# Designing a minibinder for phasin

A phenylalanine, with its broad, water-avoiding ring, sits among alanines and valines on a helix of our target, phasin from Alphaproteobacteria.

Target sequence: MATDKSGFEVPEQMREMAEKSVDQARQAFDEFISVTQKAVSSAEEGATAVQSGASDIQRKSLSYAEENIEAAFGFAQSLVKAKDMEEMSALQQDFMKKQMETLGEQSRELSDRAVKAAQDAGESAKS

Starting 70-residue minibinder: EEESSFFERFMEFFAKLFEKTTKKTREIEKKEKDFGKIPRPTPDGSSPEDLAVAAQEIQMDFNRALMEFL

In silico complex, binder last:
Amino acid sequence: MATDKSGFEVPEQMREMAEKSVDQARQAFDEFISVTQKAVSSAEEGATAVQSGASDIQRKSLSYAEENIEAAFGFAQSLVKAKDMEEMSALQQDFMKKQMETLGEQSRELSDRAVKAAQDAGESAKS
Amino acid sequence: EEESSFFERFMEFFAKLFEKTTKKTREIEKKEKDFGKIPRPTPDGSSPEDLAVAAQEIQMDFNRALMEFL
Repeated sequence: MATDKSGFEVPEQMREMAEKSVDQARQAFDEFISVTQKAVSSAEEGATAVQSGASDIQRKSLSYAEENIEAAFGFAQSLVKAKDMEEMSALQQDFMKKQMETLGEQSRELSDRAVKAAQDAGESAKS
Repeated sequence: EEESSFFERFMEFFAKLFEKTTKKTREIEKKEKDFGKIPRPTPDGSSPEDLAVAAQEIQMDFNRALMEFL
């Protein structure tokens, strides 16, 4: 029967459960990234110049996925702690702005690396 | 009631994400732990390309679900 002026009333136990769910998903993702980076490192030990360029792009893609998901988990944790709809809206706007800027930077970096890898492969073919 | 529905869907989304990520991680770990060091990456989901795709899929699923709440 919580009908106060916040209008956004959630039992503390439900907030704790949501926070725990985010934390568990974060831990599972951290483990996934660790195992994936190990697998990539193993593949790099036998890589050629062409394979090294492709592996660099894949490693960078994994690093960007980690950054994006960390930002998303941080956002999710902030949402759980928001006290009203105005705070939630502000958090959403800030997250969207930052993520659009980050995605633009990441896309440009991956494109630059792909172009460089193609150039290096073309130079090797010429030699 | 809207608040409750929001947190319920929020928790359901993260529970699904947790299951998906854990399942994928166990598949990768099972190959490495069962055989110690697996010397040959194959295109069966343990290659660097397949691992990068799997990470991108998880990222896209997460961003899409967050956009539904935004």

All structures and binding effects here are computed, not measured. Mutations are always in the binder, and each round is compared with the running best.

## Round 1: Met11Ile + Glu29Arg + Asn63Asp

Q: The starting design has no reliable pose, so its contacts are unknown. What do these three mutations do?

A: The design ranks higher and becomes the running best. Ile11 packs against target Met17 and Ala18, while Arg29 meets target Val35 and forms a salt bridge with Glu31. Asp63 finds no steady partner. Reversing the charge near target Glu31 may help, but no mutation is isolated.

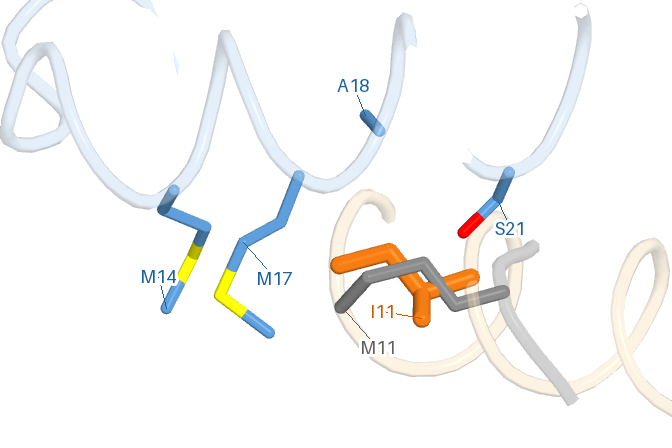
Met11Ile near target Met14, Met17, Ala18 and Ser21, with the old side chain gray, the new orange and the target's residues blue. The close-ups each come from a single predicted structure, whose polar contacts are dashed; the discussion ignores those that don't recur across predictions.

## Round 2: Thr25Ile

Q: Thr25 rests on target Glu31, Phe32 and Val35. How does isoleucine compare?

A: It ranks lower, and the pose becomes uncertain. Perhaps the larger side chain does not fit.

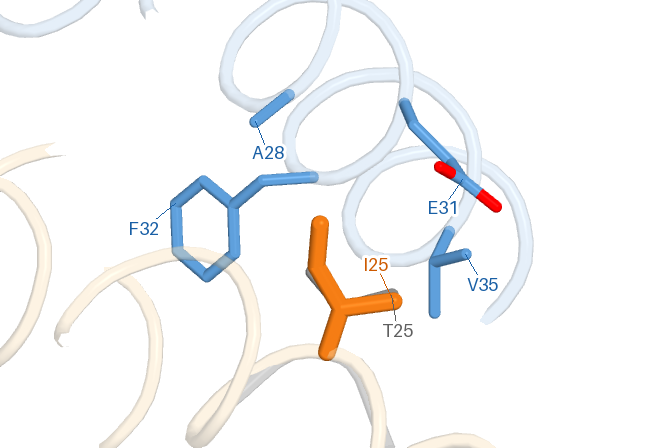
Thr25Ile beside target Glu31, Phe32 and Val35.

## Round 3: Gln59Ala

Q: Gln59 lies against target Asn68 and Ile69. What happens when it shrinks?

A: The design is predicted to bind far more tightly, and Ala59 is kept. It packs on target Ala65 and Ile69. Among other shifts, binder Ala52 gains target Leu62 and binder Gln56 gains Ser61. A methyl group probably lets the helices settle together better than a long polar side chain does.

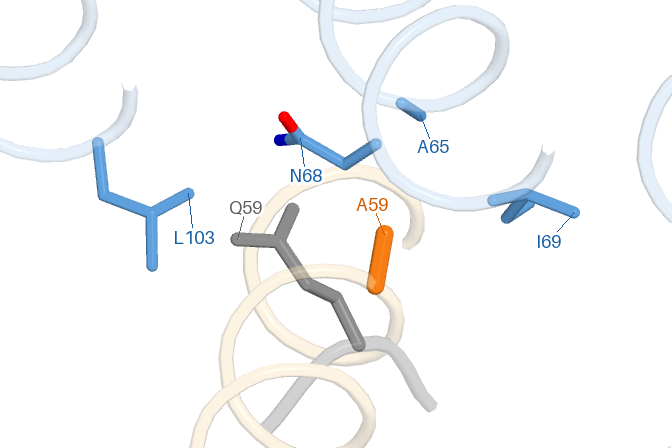
Gln59Ala near target Ala65, Asn68 and Ile69.

## Round 4: Glu1Pro

Q: Glu1 has no lasting target contact. Does proline change anything?

A: The mutation is predicted to be harmless but is not adopted. Pro1 also stays off the target.

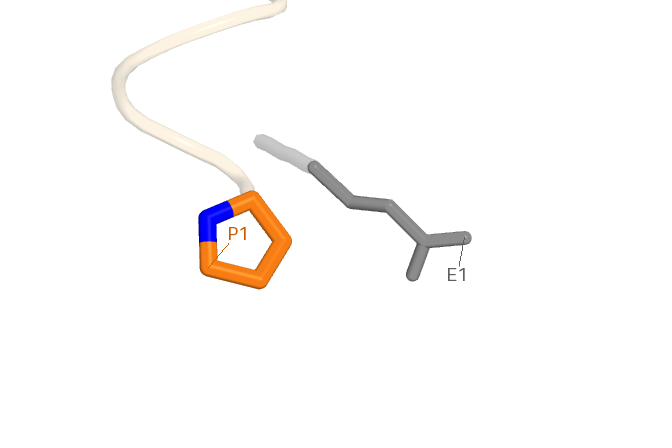
Glu1Pro, with no target residue close enough to draw.

## Round 5: Phe18Glu + Gly45Ala + Leu70Gln

Q: Phe18 touches target Gln24, Ala25 and Ala28, and Gly45 has no steady partner. Leu70 packs on target Met88 and Gln92, with a backbone hydrogen bond to the latter. How does the trio fare?

A: It ranks about the same, so the running best stays. Glu18 loses target Ala28, and neither Ala45 nor Gln70 holds a contact. Binder Phe69 gains a backbone hydrogen bond to target Gln92, possibly compensating.

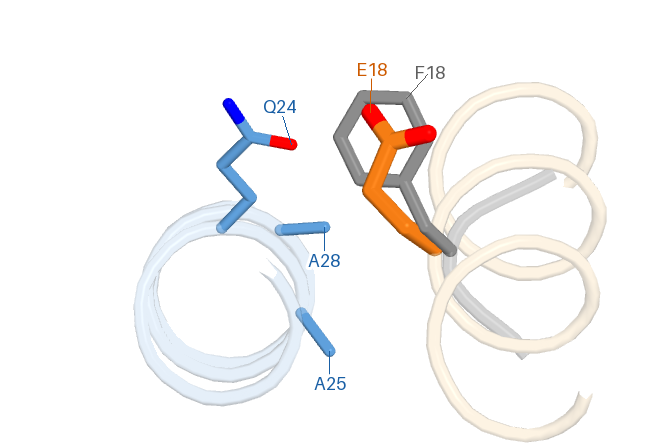
Phe18Glu beside target Gln24, Ala25 and Ala28.

## Round 6: Ala55Val

Q: Ala55 sits against target Phe32. What does valine do here?

A: It is expected to reduce affinity. Val55 adds target Thr36 and Leu62, but binder Ala52 loses Leu62 and binder Asp63 loses Phe95. The branched side chain may prop the helices apart.

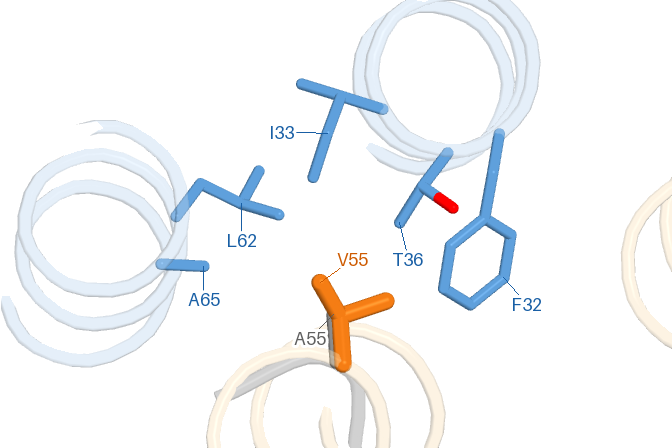
Ala55Val among target Phe32, Thr36 and Leu62.

## Round 7: Leu17Phe

Q: Leu17 packs on target Phe29. How does a ring compare?

A: Predicted binding is essentially unchanged, and leucine stays. Phe17 additionally reaches target Ile69 and Phe73, while binder Ile58 and Phe62 lose Phe29. The ring seems to trade one set of contacts for another.

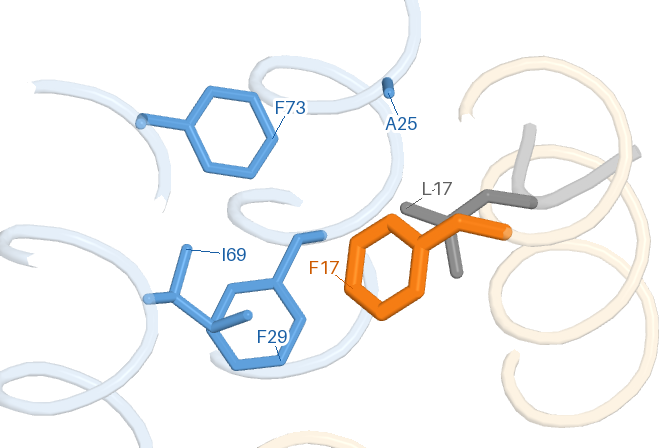
Leu17Phe near target Phe29, Ile69 and Phe73.

## Round 8: Asp63Tyr + Met67Phe + Leu70Arg

Q: Asp63 now touches target Asn68 and Phe95 and hydrogen-bonds to Gln99. Met67 spans target Phe95, Met96, Gln99 and Met100, and like Leu70 bonds to Gln92 through the backbone. What follows from replacing all three?

A: The design ranks far worse. Tyr63 packs on target Phe95, Gln99 and Leu103, but Phe67 keeps only Met96 and Arg70 just grazes Gln92. The lost hydrogen bonds and packing probably contribute, though no single mutation can be blamed.

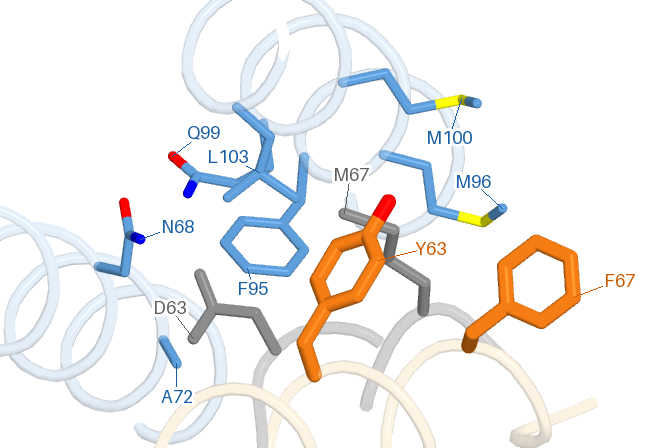
Asp63Tyr + Met67Phe near target Phe95, Met96, Gln99 and Met100.

## Round 9: Leu51Ala

Q: Leu51 only brushes target Thr36 and Ala39. Does its size matter?

A: Trimming it is predicted to be harmful. Ala51 grazes only Thr36, and binder Phe62 loses target Phe29. These sparse contacts do not clearly explain the result.

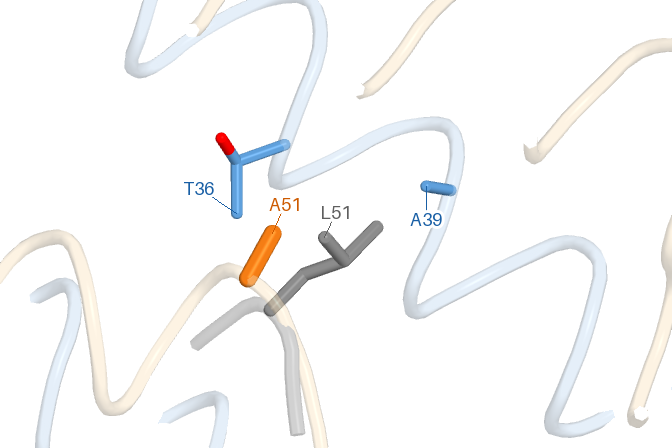
Leu51Ala beside target Thr36 and Ala39.

## Round 10: Phe35Tyr

Q: Phe35, in a binder loop, touches target Ala39. What does an added hydroxyl do?

A: The ranking hardly moves, and the running best stands. Tyr35 has no steady contact, suggesting that this one matters little.

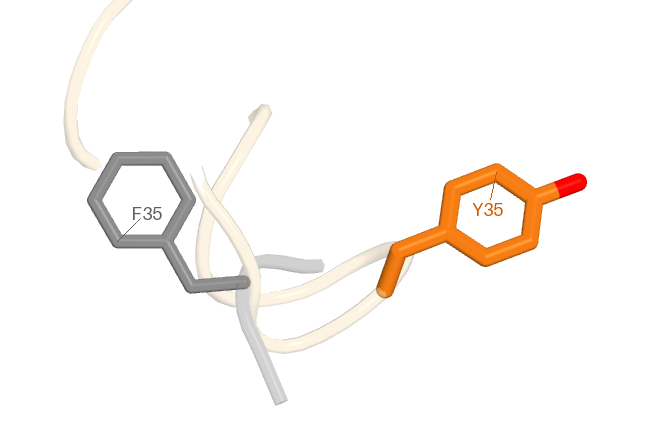
Phe35Tyr, with the old binder laid onto the new pose and no target residue close enough to draw.

## Round 11: Glu3Pro

Q: Glu3 skims the target's loop from Ser6 to Val10. How does proline fare?

A: It is expected to enhance affinity and joins the running best. Pro3 packs on target Phe8, although binder Glu8 loses target Met14 and binder Thr25 loses Glu31. Proline suits the start of a helix, and its nonpolar ring plausibly makes a better partner for phenylalanine.

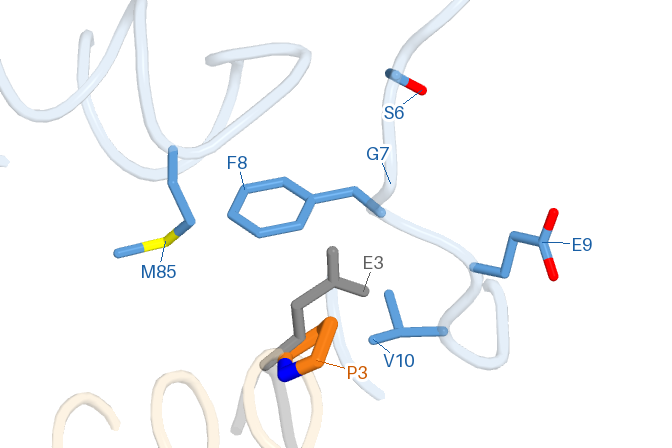
Glu3Pro beside target Ser6 through Val10 and Met85.

## Round 12: Leu51Phe + Ala52Ser + Leu70Phe

Q: Leu51 brushes target Thr36 and Ala39, Ala52 packs on Gln58 and Leu62, and Leu70 holds Met88 and Gln92. What do two rings and a hydroxyl bring?

A: This design is predicted to bind much more weakly. Phe51 meets target Ala39 and Val40, and Ser52 hydrogen-bonds to Gln58 but loses Leu62. Phe70 touches target Phe75, Leu79 and Gln92 without the backbone bond. Binder Gln56 gains a hydrogen bond to target Ser61 but loses those to Ala65 and Asn68, so the helix may have shifted.

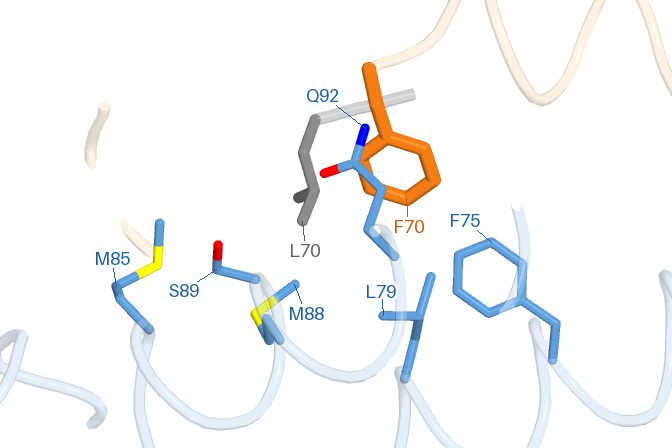
Leu70Phe near target Phe75, Leu79, Met88 and Gln92.

## Round 13: Pro48Phe + Ala52Ile + Phe62Met

Q: Pro48 touches target Ala43, Ala52 meets Gln58 and Leu62, and Phe62 contacts Phe29, Ala72 and Phe73. How does this repacking rank?

A: It ranks lower. Phe48 adds target Ala39 and Val40, but Ile52 loses Leu62 and Met62 loses Phe29. Binder Leu17 also loses Phe29, and binder Ala55 loses Phe32. Poorer packing on these target rings may outweigh the gains.

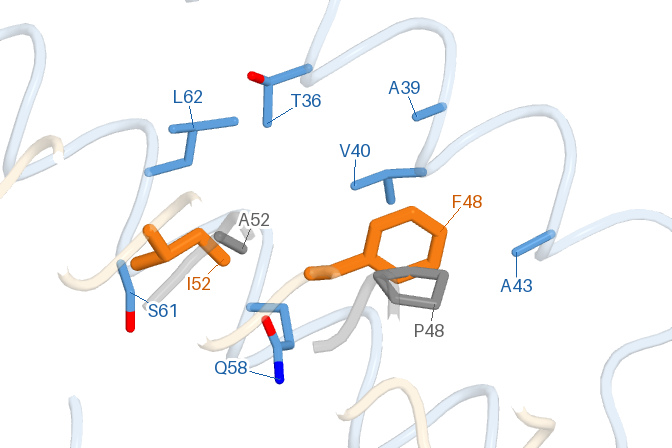
Pro48Phe + Ala52Ile near target Val40, Ala43, Gln58 and Leu62.

## Round 14: Pro48Ala

Q: Pro48 rests on target Ala43. What happens with alanine as the only change?

A: Weaker binding is predicted. Ala48 touches target Val40 instead, binder Ala52 loses Leu62, and binder Leu70 loses its bond to Gln92. Proline may help position the binder's second helix.

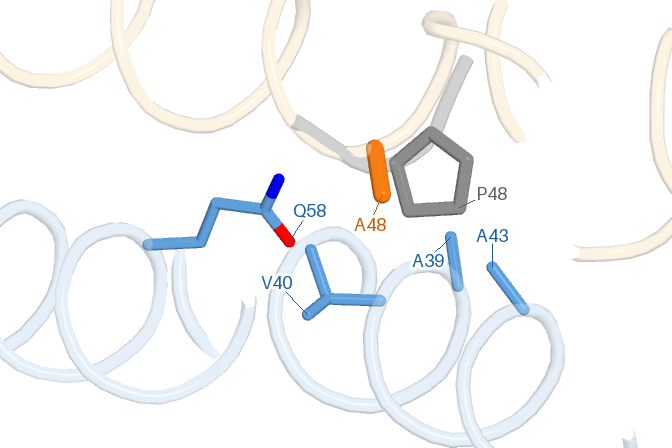
Pro48Ala near target Val40 and Ala43.

## Round 15: Leu17Phe + Ile28Val + Leu70Gln

Q: Leu17 touches target Phe29, Ile28 covers Phe32 and Val35, and Leu70 holds Met88 and Gln92. What is the combined effect?

A: The design ranks level with the running best, which stays. Phe17 again adds target Ile69 and Phe73, Val28 keeps only Val35, and Gln70 has no steady partner. Gains and losses may cancel.

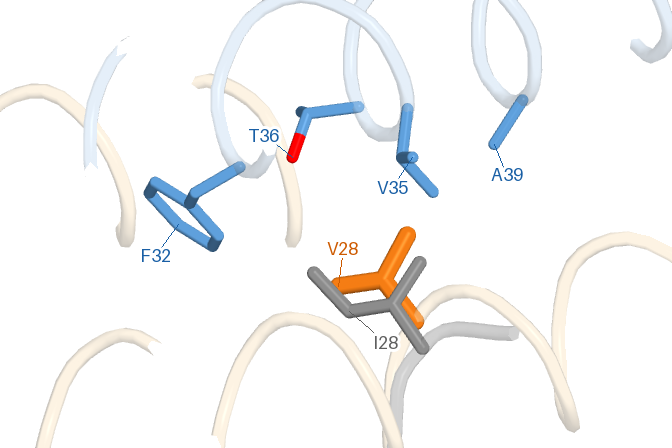
Ile28Val beside target Phe32 and Val35.

## Round 16: Pro3His + Met67Ile + Leu70Met

Q: Pro3 packs on target Phe8, Met67 on Phe95, Met96, Gln99 and Met100, and Leu70 on Met88 and Gln92. What does changing both ends of the binder do?

A: A large drop in affinity is expected. His3 merely grazes target Met85, Ile67 keeps only Phe95 and Met96, and Met70 only Gln92. Both backbone bonds to Gln92 vanish, so both ends probably loosen.

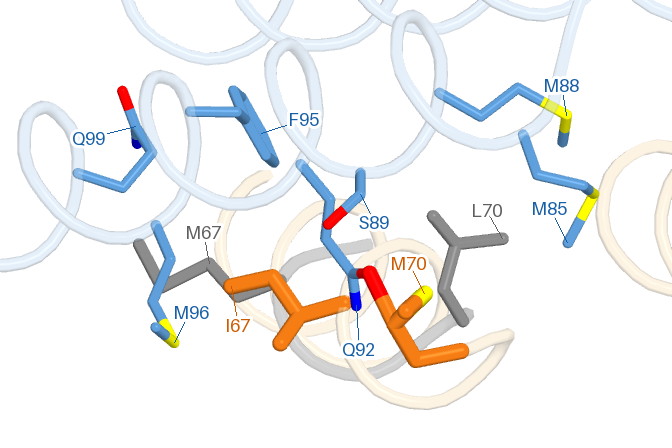
Met67Ile + Leu70Met near target Met88, Gln92, Phe95 and Met96.

## Round 17: Leu70Gln

Q: Leu70 contacts target Met88 and Gln92. How does glutamine fare on its own?

A: It is predicted to be harmful. Gln70 loses Met88 and the backbone bond, and scarcely reaches Gln92. Leucine seems to suit this spot better, although the cost does not show alongside the other mutations of rounds 5 and 15.

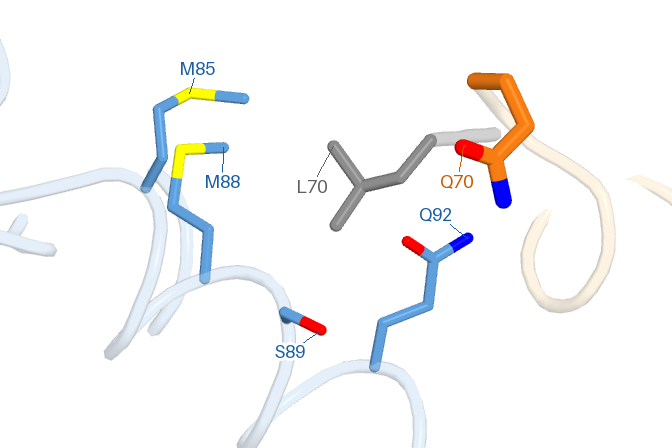
Leu70Gln near target Met88 and Gln92.

## Round 18: Lys24Asn

Q: Lys24 lies against target Phe32. What does a shorter, neutral side chain do?

A: Expected affinity stays about the same, and lysine remains. Asn24 still touches Phe32, so the charge appears dispensable.

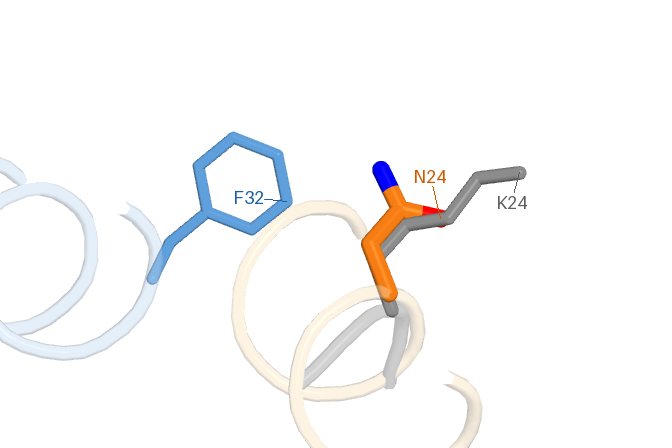
Lys24Asn beside target Phe32.

## The overall best

The best design comes from round 11 and carries Glu3Pro + Met11Ile + Glu29Arg + Gln59Ala + Asn63Asp. It ranks far higher than the start, with a confidently predicted interface.

Final sequence: EEPSSFFERFIEFFAKLFEKTTKKTREIRKKEKDFGKIPRPTPDGSSPEDLAVAAQEIAMDFDRALMEFL

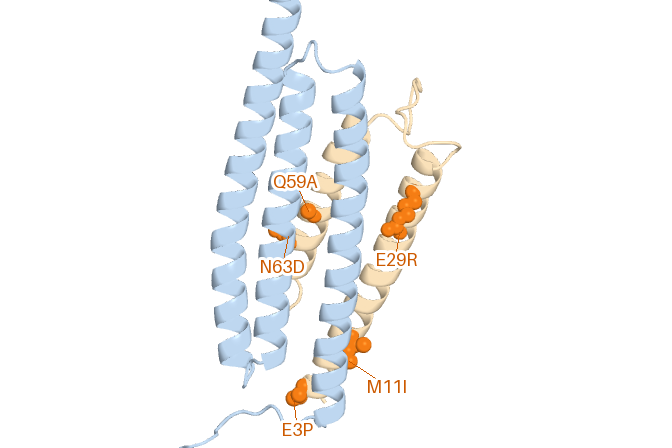
The whole final complex, with the target pale blue, the binder pale orange and side chains that differ from the start as orange spheres.

## What this target wants

The predictions favor two binder helices with largely nonpolar faces. On the first, Phe7, Phe10, Ile11 and Phe14 cover the target from Met14 to Ala25, and Pro3 meets target Phe8. Target Phe29 and Phe32 draw packing from both helices, including binder Leu17, Thr21, Ile28, Ile58 and Phe62.

On the binder's second helix, the predictions favor small side chains at 55 and especially 59, with proline at 48 and leucine at 51. Binder Met67 and Leu70 grip the region around target Gln92, though Met67 is never changed alone. The modelled polar links join binder Arg29 to target Glu31, binder Gln56 to target Ala65, Asn68 and Gln106, and binder Asp63 to target Gln99.

The predictions argue against extra bulk at binder positions 25, 55 and 59, alanine at 48 or 51, and glutamine alone at 70. They favor a close fit along both helices over a bigger side chain that simply touches more.